User: The target is the HigA family addiction module antitoxin from Parasphingopyxis: MSNSILAGLQPMHPGEFLRETVLPGLDESMTGIASALGLSRQSLYQIVNEKRPVTPRVALRLAKAFGNSAEFWLDMQARYDLAIEREEDAEGLARVRALAA

The starting nanobody, numbered sequentially along its chain: QVQLQESGGGLVQAGGSLRLSCAASAAIPNIYYVGWYRQAPGKERAAAAAATGNGKARAADSVKGRFTISRDNAKNTVYLQMNSLKPEDTAVYYCAALMFTGSISFYWGQGTQVTVSS

In silico complex, binder last:
Amino acid sequence: MSNSILAGLQPMHPGEFLRETVLPGLDESMTGIASALGLSRQSLYQIVNEKRPVTPRVALRLAKAFGNSAEFWLDMQARYDLAIEREEDAEGLARVRALAA
Amino acid sequence: QVQLQESGGGLVQAGGSLRLSCAASAAIPNIYYVGWYRQAPGKERAAAAAATGNGKARAADSVKGRFTISRDNAKNTVYLQMNSLKPEDTAVYYCAALMFTGSISFYWGQGTQVTVSS
Repeated sequence: MSNSILAGLQPMHPGEFLRETVLPGLDESMTGIASALGLSRQSLYQIVNEKRPVTPRVALRLAKAFGNSAEFWLDMQARYDLAIEREEDAEGLARVRALAA
Repeated sequence: QVQLQESGGGLVQAGGSLRLSCAASAAIPNIYYVGWYRQAPGKERAAAAAATGNGKARAADSVKGRFTISRDNAKNTVYLQMNSLKPEDTAVYYCAALMFTGSISFYWGQGTQVTVSS
């Protein structure tokens, strides 16, 4: 379930991975790619520009199109979101009281 | 089927350098993500450094600034330059590639031993 190839590296947004790694190898326009995924062009652009997360709905479509798992995409998104939140909420997290022994 | 073969491992003194190579068995223009992973005795395999096909590199914090990944497309080979080596870097090093050839698929090499003595 976890995306072990990316574990231990600085997290990346799935949009970065699509933009920098997957999409450049396709012989398709952005319109063609969006159509193949069953997404609007706007949704695809927002994801690859890291303005919108990969949701479970999008992850299932990416997995189908690229022959991998939806969990691959969701794990990448989750790792990215956690890295951002750890930095943005560091002071708040430092104030959280441990409730477990 | 694409096969990856590592080479360049060996014994080196702390503070030294090594350059690992990862050669693909066939010309593969579509390596989208290539990485170097390592497994120390009794530990799980973990990422050390990786690069996208466009050359954007990422590294684990433990090796950041010391390890540099590069690629020679004419030789279909990816390199890991390891500098300022420490005993903690002792491990079997594996290359791996994430490729799109009709699906997103994952390929591993067989591994090469790196031993750093103090």

Model: All structures and outcomes here are computed rather than measured, so real binding may differ.

User: The binder's P29, in CDR1, has no lasting target contact. What is the expected binding outcome of P29->S?

Model: Predicted binding is about unchanged, though the variant's pose is uncertain. The starting design remains the template, the one each variant is built on and compared with.

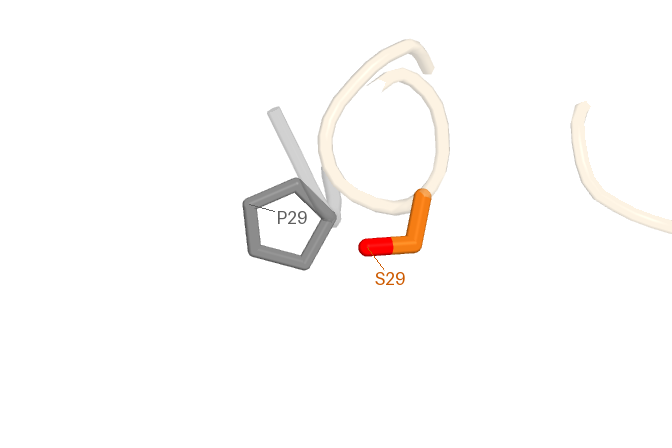
P29->S, with no target residue near enough to draw; close-ups show old side chains gray, new ones orange and target residues blue. These views use one predicted model apiece and draw its polar contacts as dashes; the discussion ignores those that don't recur across predictions.

User: The binder's Y32 touches target T21 and V22, and its I104 meets target F66, N68 and W73. If I introduce Y32->V/I104->S, does binding go down?

Model: Yes, it is predicted to drop, and no reliable pose emerges. Both side chains shrink, so lost hydrophobic contact is plausible at either site.

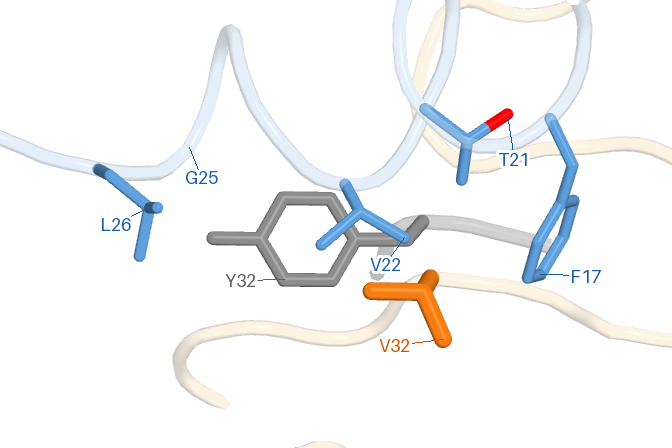
Y32->V near target T21 and V22.

User: In CDR2, R58 forms a salt bridge with target E16, touches M12 and hydrogen-bonds to the Q10 and P11 backbone. Could R58->Y cost the binder some grip?

Model: No, the predicted grip stays about as before. Y58 only leans on target Q10, and binder Y33 leaves target I5. The contacts don't explain why these losses cost so little.

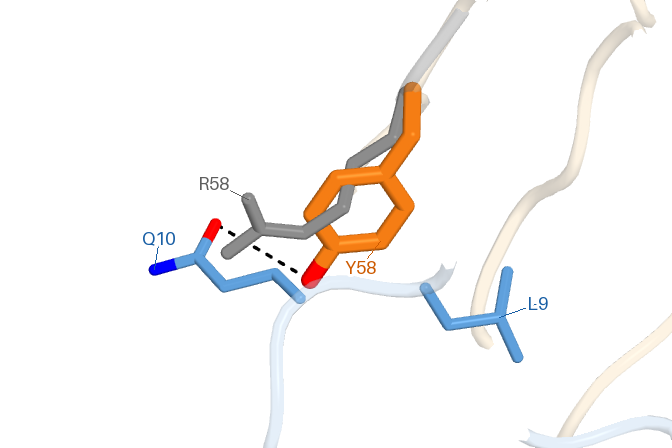
R58->Y near target L9 and Q10, with the old binder laid onto the new pose.

User: In CDR3, S103 rests against target G67. What should I expect from S103->M?

Model: Similar binding is expected. Methionine only grazes target F66 and G67, so its length seems to add little.

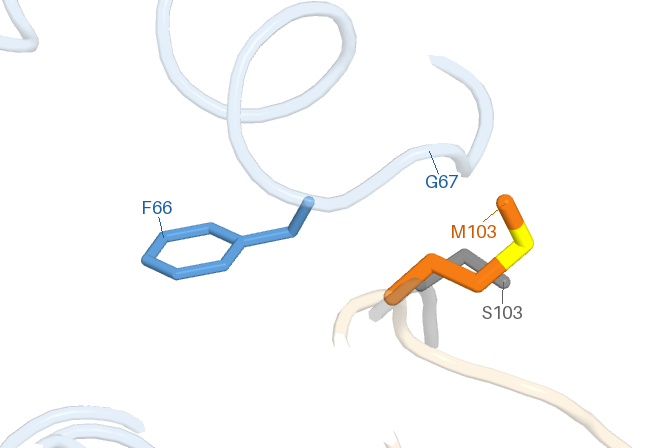
S103->M beside target F66 and G67.

User: The binder's Y33 touches target I5, L6 and M12, and its R58 pairs with target E16. With Y33->W/R58->K, does binding go down?

Model: No, predicted binding rises sharply, and this becomes the template. W33 keeps tyrosine's contacts and adds target L9 and F17. K58 retains the salt bridge and lies against target L9 and M12, while binder T52 and N54 gain contacts with target E20. The larger ring probably covers the hydrophobic patch better, though the swaps' shares can't be separated.

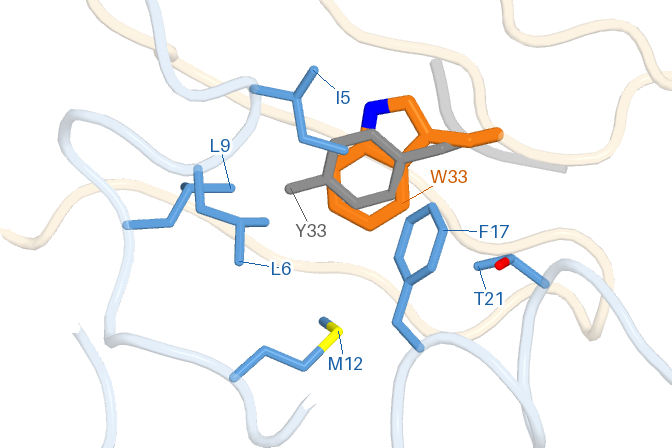
Y33->W among target I5, L6, L9, M12 and F17.

User: Given K58's salt bridge to target E16 and S103's contact with target G67, could K58->M/S103->V loosen the binder's grip?

Model: Yes, the modelled grip loosens. M58 touches only target M12, V103 stays by G67, and binder T52 and N54 lose contacts with target E20. Leaving E16 without this partner may hurt, but so may the valine.

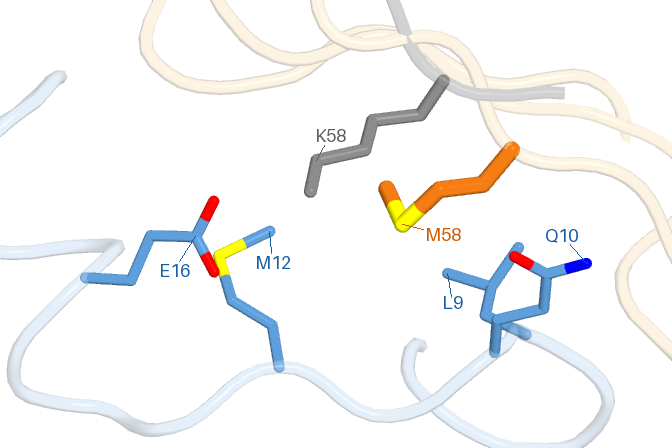
K58->M near target L9, M12 and E16.

User: The binder's W33 spans target I5, L6, L9, M12 and F17. What is the likely outcome of W33->F?

Model: Predicted binding is much weaker. F33 reaches only target I5 and T21. This lone swap suggests that the patch needs tryptophan's breadth, and that aromatic character alone is insufficient.

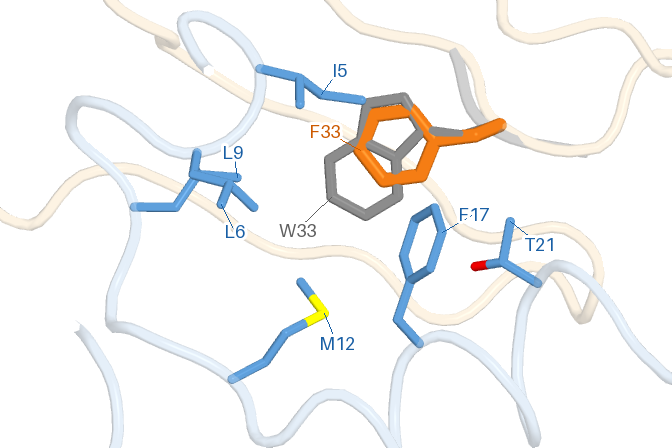
W33->F among target I5, L6, L9, M12, F17 and T21.

User: In CDR3, F100 skims target F66, S103 meets G67, and I104 both touches F66 and hydrogen-bonds to it, backbone to backbone. Does F100->L/S103->A/I104->V lower binding?

Model: No, it is predicted to hold steady. L100 has no lasting contact, but A103 and V104 preserve the old ones. The backbone bond needs no particular side chain, which may explain the tolerance.

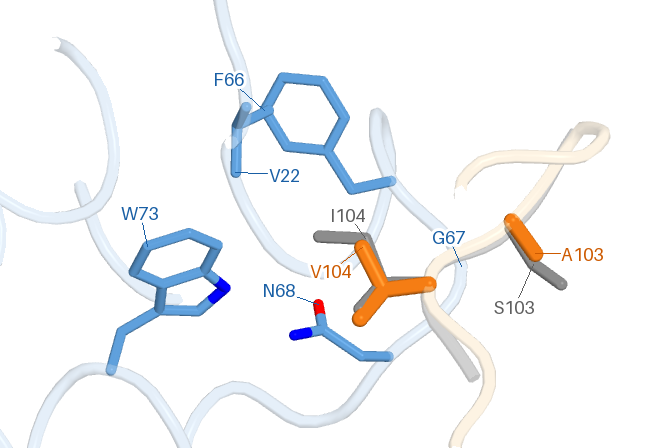
I104->V and S103->A near target F66, G67 and N68.

User: A50, in CDR2, just brushes target L9. Could A50->K cost the binder some grip?

Model: Yes, the predicted grip loosens greatly, and the binder can't be placed reliably. A long, charged side chain probably fits poorly beside this hydrophobic patch.

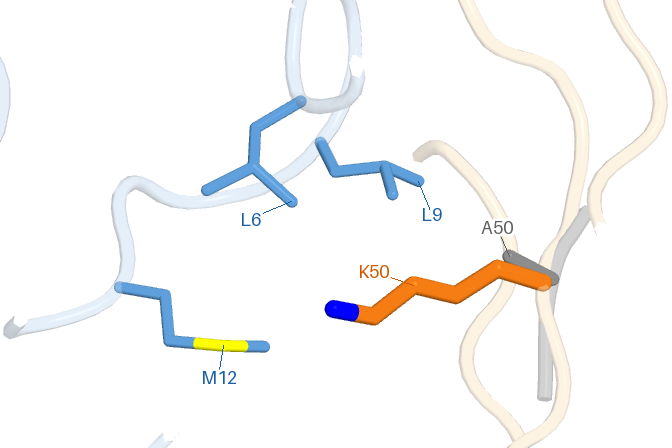
A50->K near target L6, L9 and M12, with the variant laid onto the earlier pose.

User: The binder's S103 still sits against target G67. What is expected of S103->T?

Model: Diminished binding is predicted. T103 also touches G67, so the contacts don't explain it. Since methionine and alanine are tolerated while the valine variant also falls, branching next to the backbone may be unwelcome.

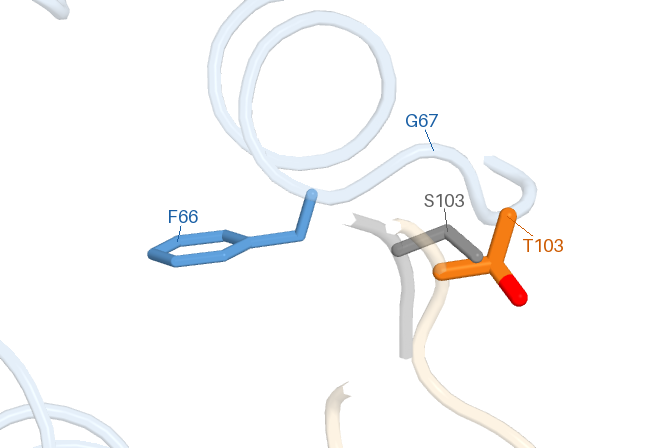
S103->T beside target F66 and G67.

User: The binder's N54 hydrogen-bonds to target E20, and its F100 skims target F66. If I introduce N54->D/F100->Y, does binding go down?

Model: Yes, it drops steeply in the prediction, leaving no dependable pose. Aspartate could repel E20, though the tyrosine may contribute.

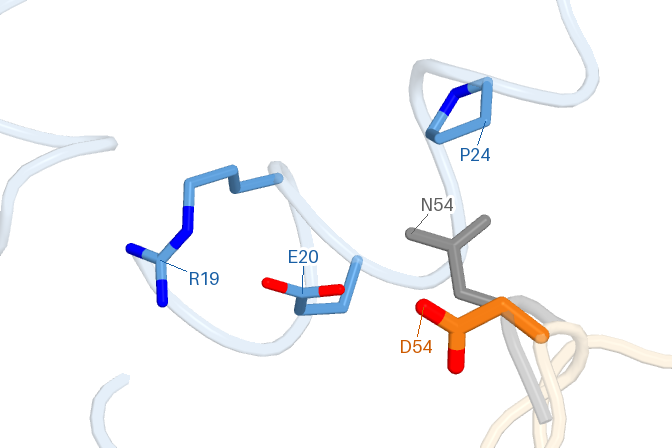
N54->D near target R19, E20 and P24.

User: The binder's K56 and K58 both form salt bridges with target E16, and its S103 touches target G67. Could K56->Y/K58->G/S103->K weaken the grip?

Model: Yes, the computed grip is far weaker and the pose unresolved. Removing both lysines facing E16 is a plausible cause, but no swap is isolated.

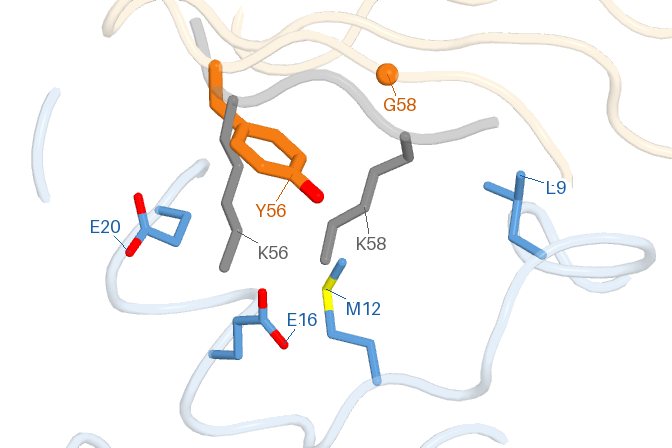
K56->Y and K58->G near target M12, E16 and E20, with the variant laid onto the earlier pose.

User: G102, in CDR3, makes no lasting target contact. What is the expected outcome of G102->V?

Model: Binding is expected to stay about the same. Valine finds no steady partner either, which likely explains the indifference.

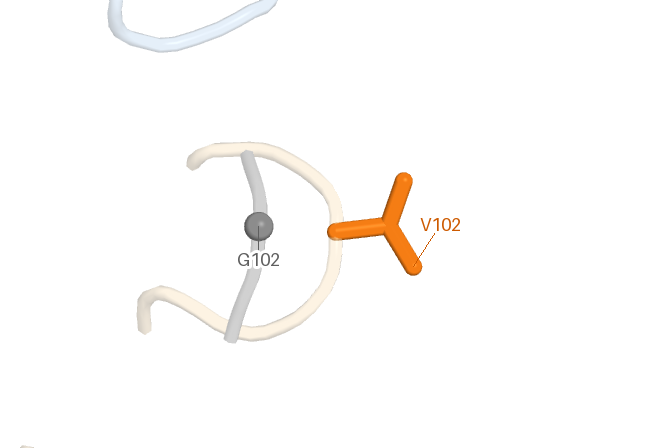
G102->V, with no target residue near enough to draw.

User: The binder's Y32 touches target T21 and G25, and its T52 touches target E20 and T21. Does binding fall with Y32->T/T52->R?

Model: Yes, predicted binding falls. T32 hydrogen-bonds to the target's T21 backbone and R52 forms a salt bridge with E16, but binder W33 loses target L6 and binder N54 loses contacts with E20. Arginine's bulk may unsettle its neighbors.

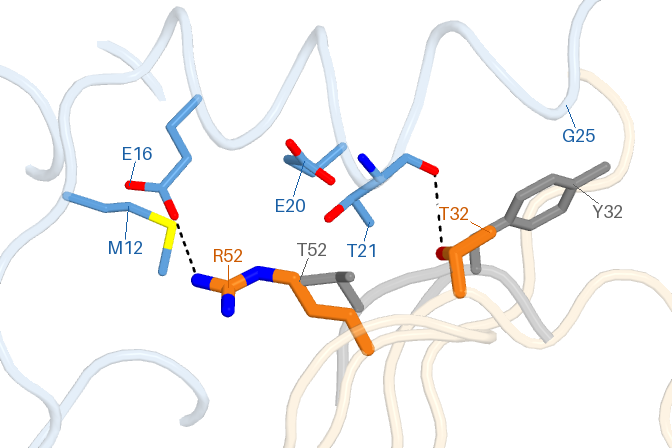
T52->R and Y32->T near target E16, E20 and T21.

User: With Y32 against target T21 and G25, and G102 free, could Y32->T/G102->W cost the binder grip?

Model: No, the modelled grip stays about the same. T32 again bonds to the target's T21 backbone, and W102 grazes A65 and F66. Threonine seems tolerable here, which points toward T52->R as the previous variant's problem.

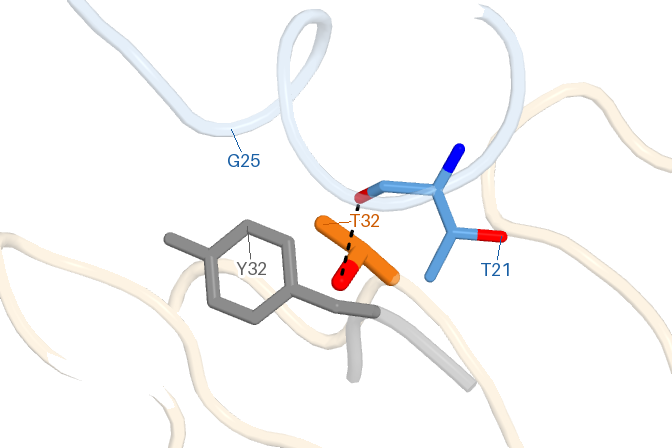
Y32->T beside target T21 and G25.

User: The binder's A50 brushes target L9, T52 touches E20 and T21, and K56 pairs with E16. What should A50->M/T52->E/K56->N do?

Model: It is predicted to weaken binding greatly, and no trustworthy pose forms. Adding an acid and removing a lysine near the target's glutamates looks unfavorable, and methionine may crowd position 50.

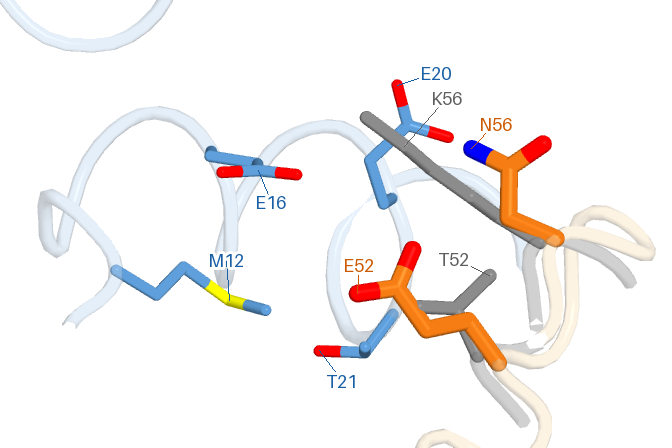
T52->E and K56->N near target E16, E20 and T21, with the variant laid onto the earlier pose.

User: The binder's Y32 still lies against target T21 and G25. If I introduce Y32->L, does binding go down?

Model: No, it is predicted to go up, making this the template. L32 nestles against target T21 and V22. Leucine may fit this helical surface better than a bulky ring while reaching farther than valine or threonine.

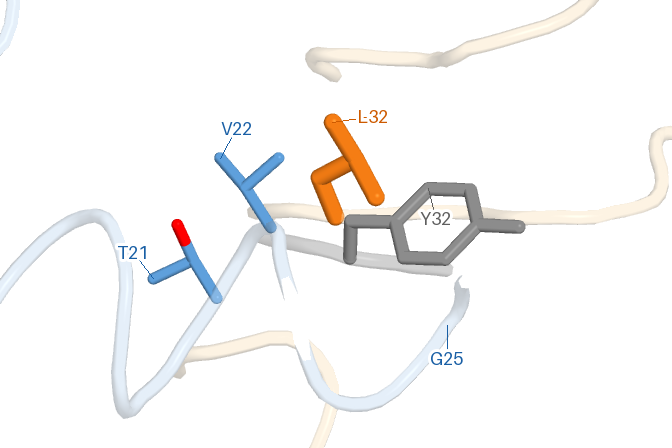
Y32->L beside target T21, V22 and G25.

User: The binder's N54 hydrogen-bonds to target E20, K58 meets M12 and E16, and M99 in CDR3 has no steady partner. Could N54->V/K58->Y/M99->R loosen the grip?

Model: No, the predicted grip tightens, and this becomes the template. V54 touches target P24, while Y58 lies along L9, M12 and E16 and hydrogen-bonds to E16. R99 stays free. Binder W33 gains target F17 and T21, and binder T52 bonds to the E20 backbone, though K56 loses its salt bridge.

Broader nonpolar contact may outweigh the lost charge pairs, but no single swap can take credit. Tyrosine at 58 brings no gain in the starting design, so its value may depend on its neighbors.

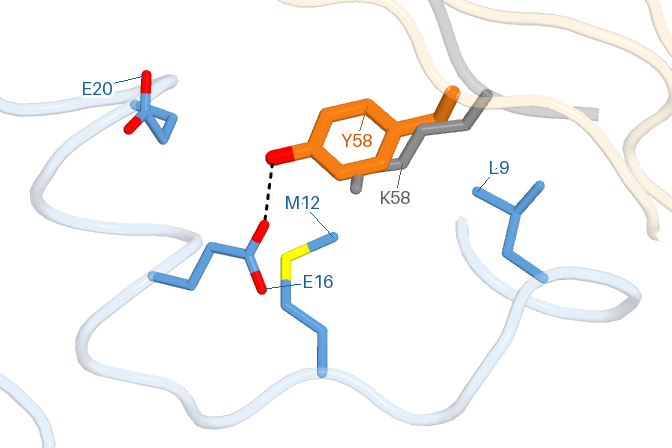
K58->Y against target L9, M12 and E16.

User: The binder's N30 has no steady contact, F100 touches target L26 and F66, and F106 touches target I5. What is the expected outcome of N30->S/F100->L/F106->I?

Model: Predicted binding is about unchanged, so the template stays. S30 remains free, and L100 and I106 keep the same partners, suggesting that aliphatic side chains suffice there.

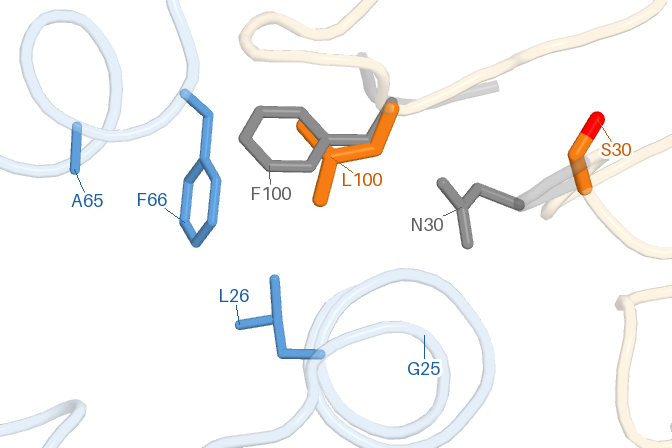
F100->L and N30->S, with target G25, L26, A65 and F66.

User: Which design is best overall?

Model: The one carrying Y32->L/Y33->W/N54->V/R58->Y/M99->R, with a confidently modelled interface and far better predicted binding than the start: QVQLQESGGGLVQAGGSLRLSCAASAAIPNILWVGWYRQAPGKERAAAAAATGVGKAYAADSVKGRFTISRDNAKNTVYLQMNSLKPEDTAVYYCAALRFTGSISFYWGQGTQVTVSS

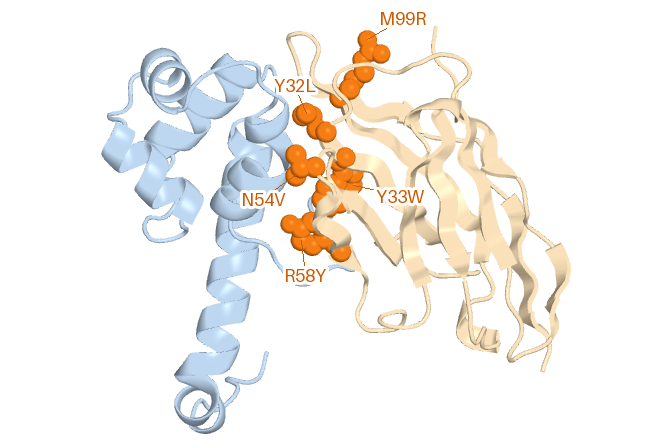
The final complex, with the target pale blue, the binder pale orange and side chains that differ from the start as orange spheres.

User: What does this target want from a binder?

Model: The predictions favor tryptophan at binder position 33, covering the hydrophobic patch around target L6, L9 and F17, and leucine at 32 against target T21. Framework Y37 and A47, never varied, hold target I5 and L9.

In CDR2, they favor small residues at 50 and 52, and a side chain at 58 that both lies along target M12 and offers E16 a polar partner, as lysine or tyrosine can. The best design also has V54 against target P24 and K56 against E20. In CDR3, hydrophobic residues of varied size serve at 100, 104 and 106, with the backbone of 104 bonding to target F66.

They disfavor phenylalanine at 33, lysine at 50 and threonine at 103. Evidence from combined swaps also argues, less firmly, against arginine at 52 and against acids facing target E16 and E20.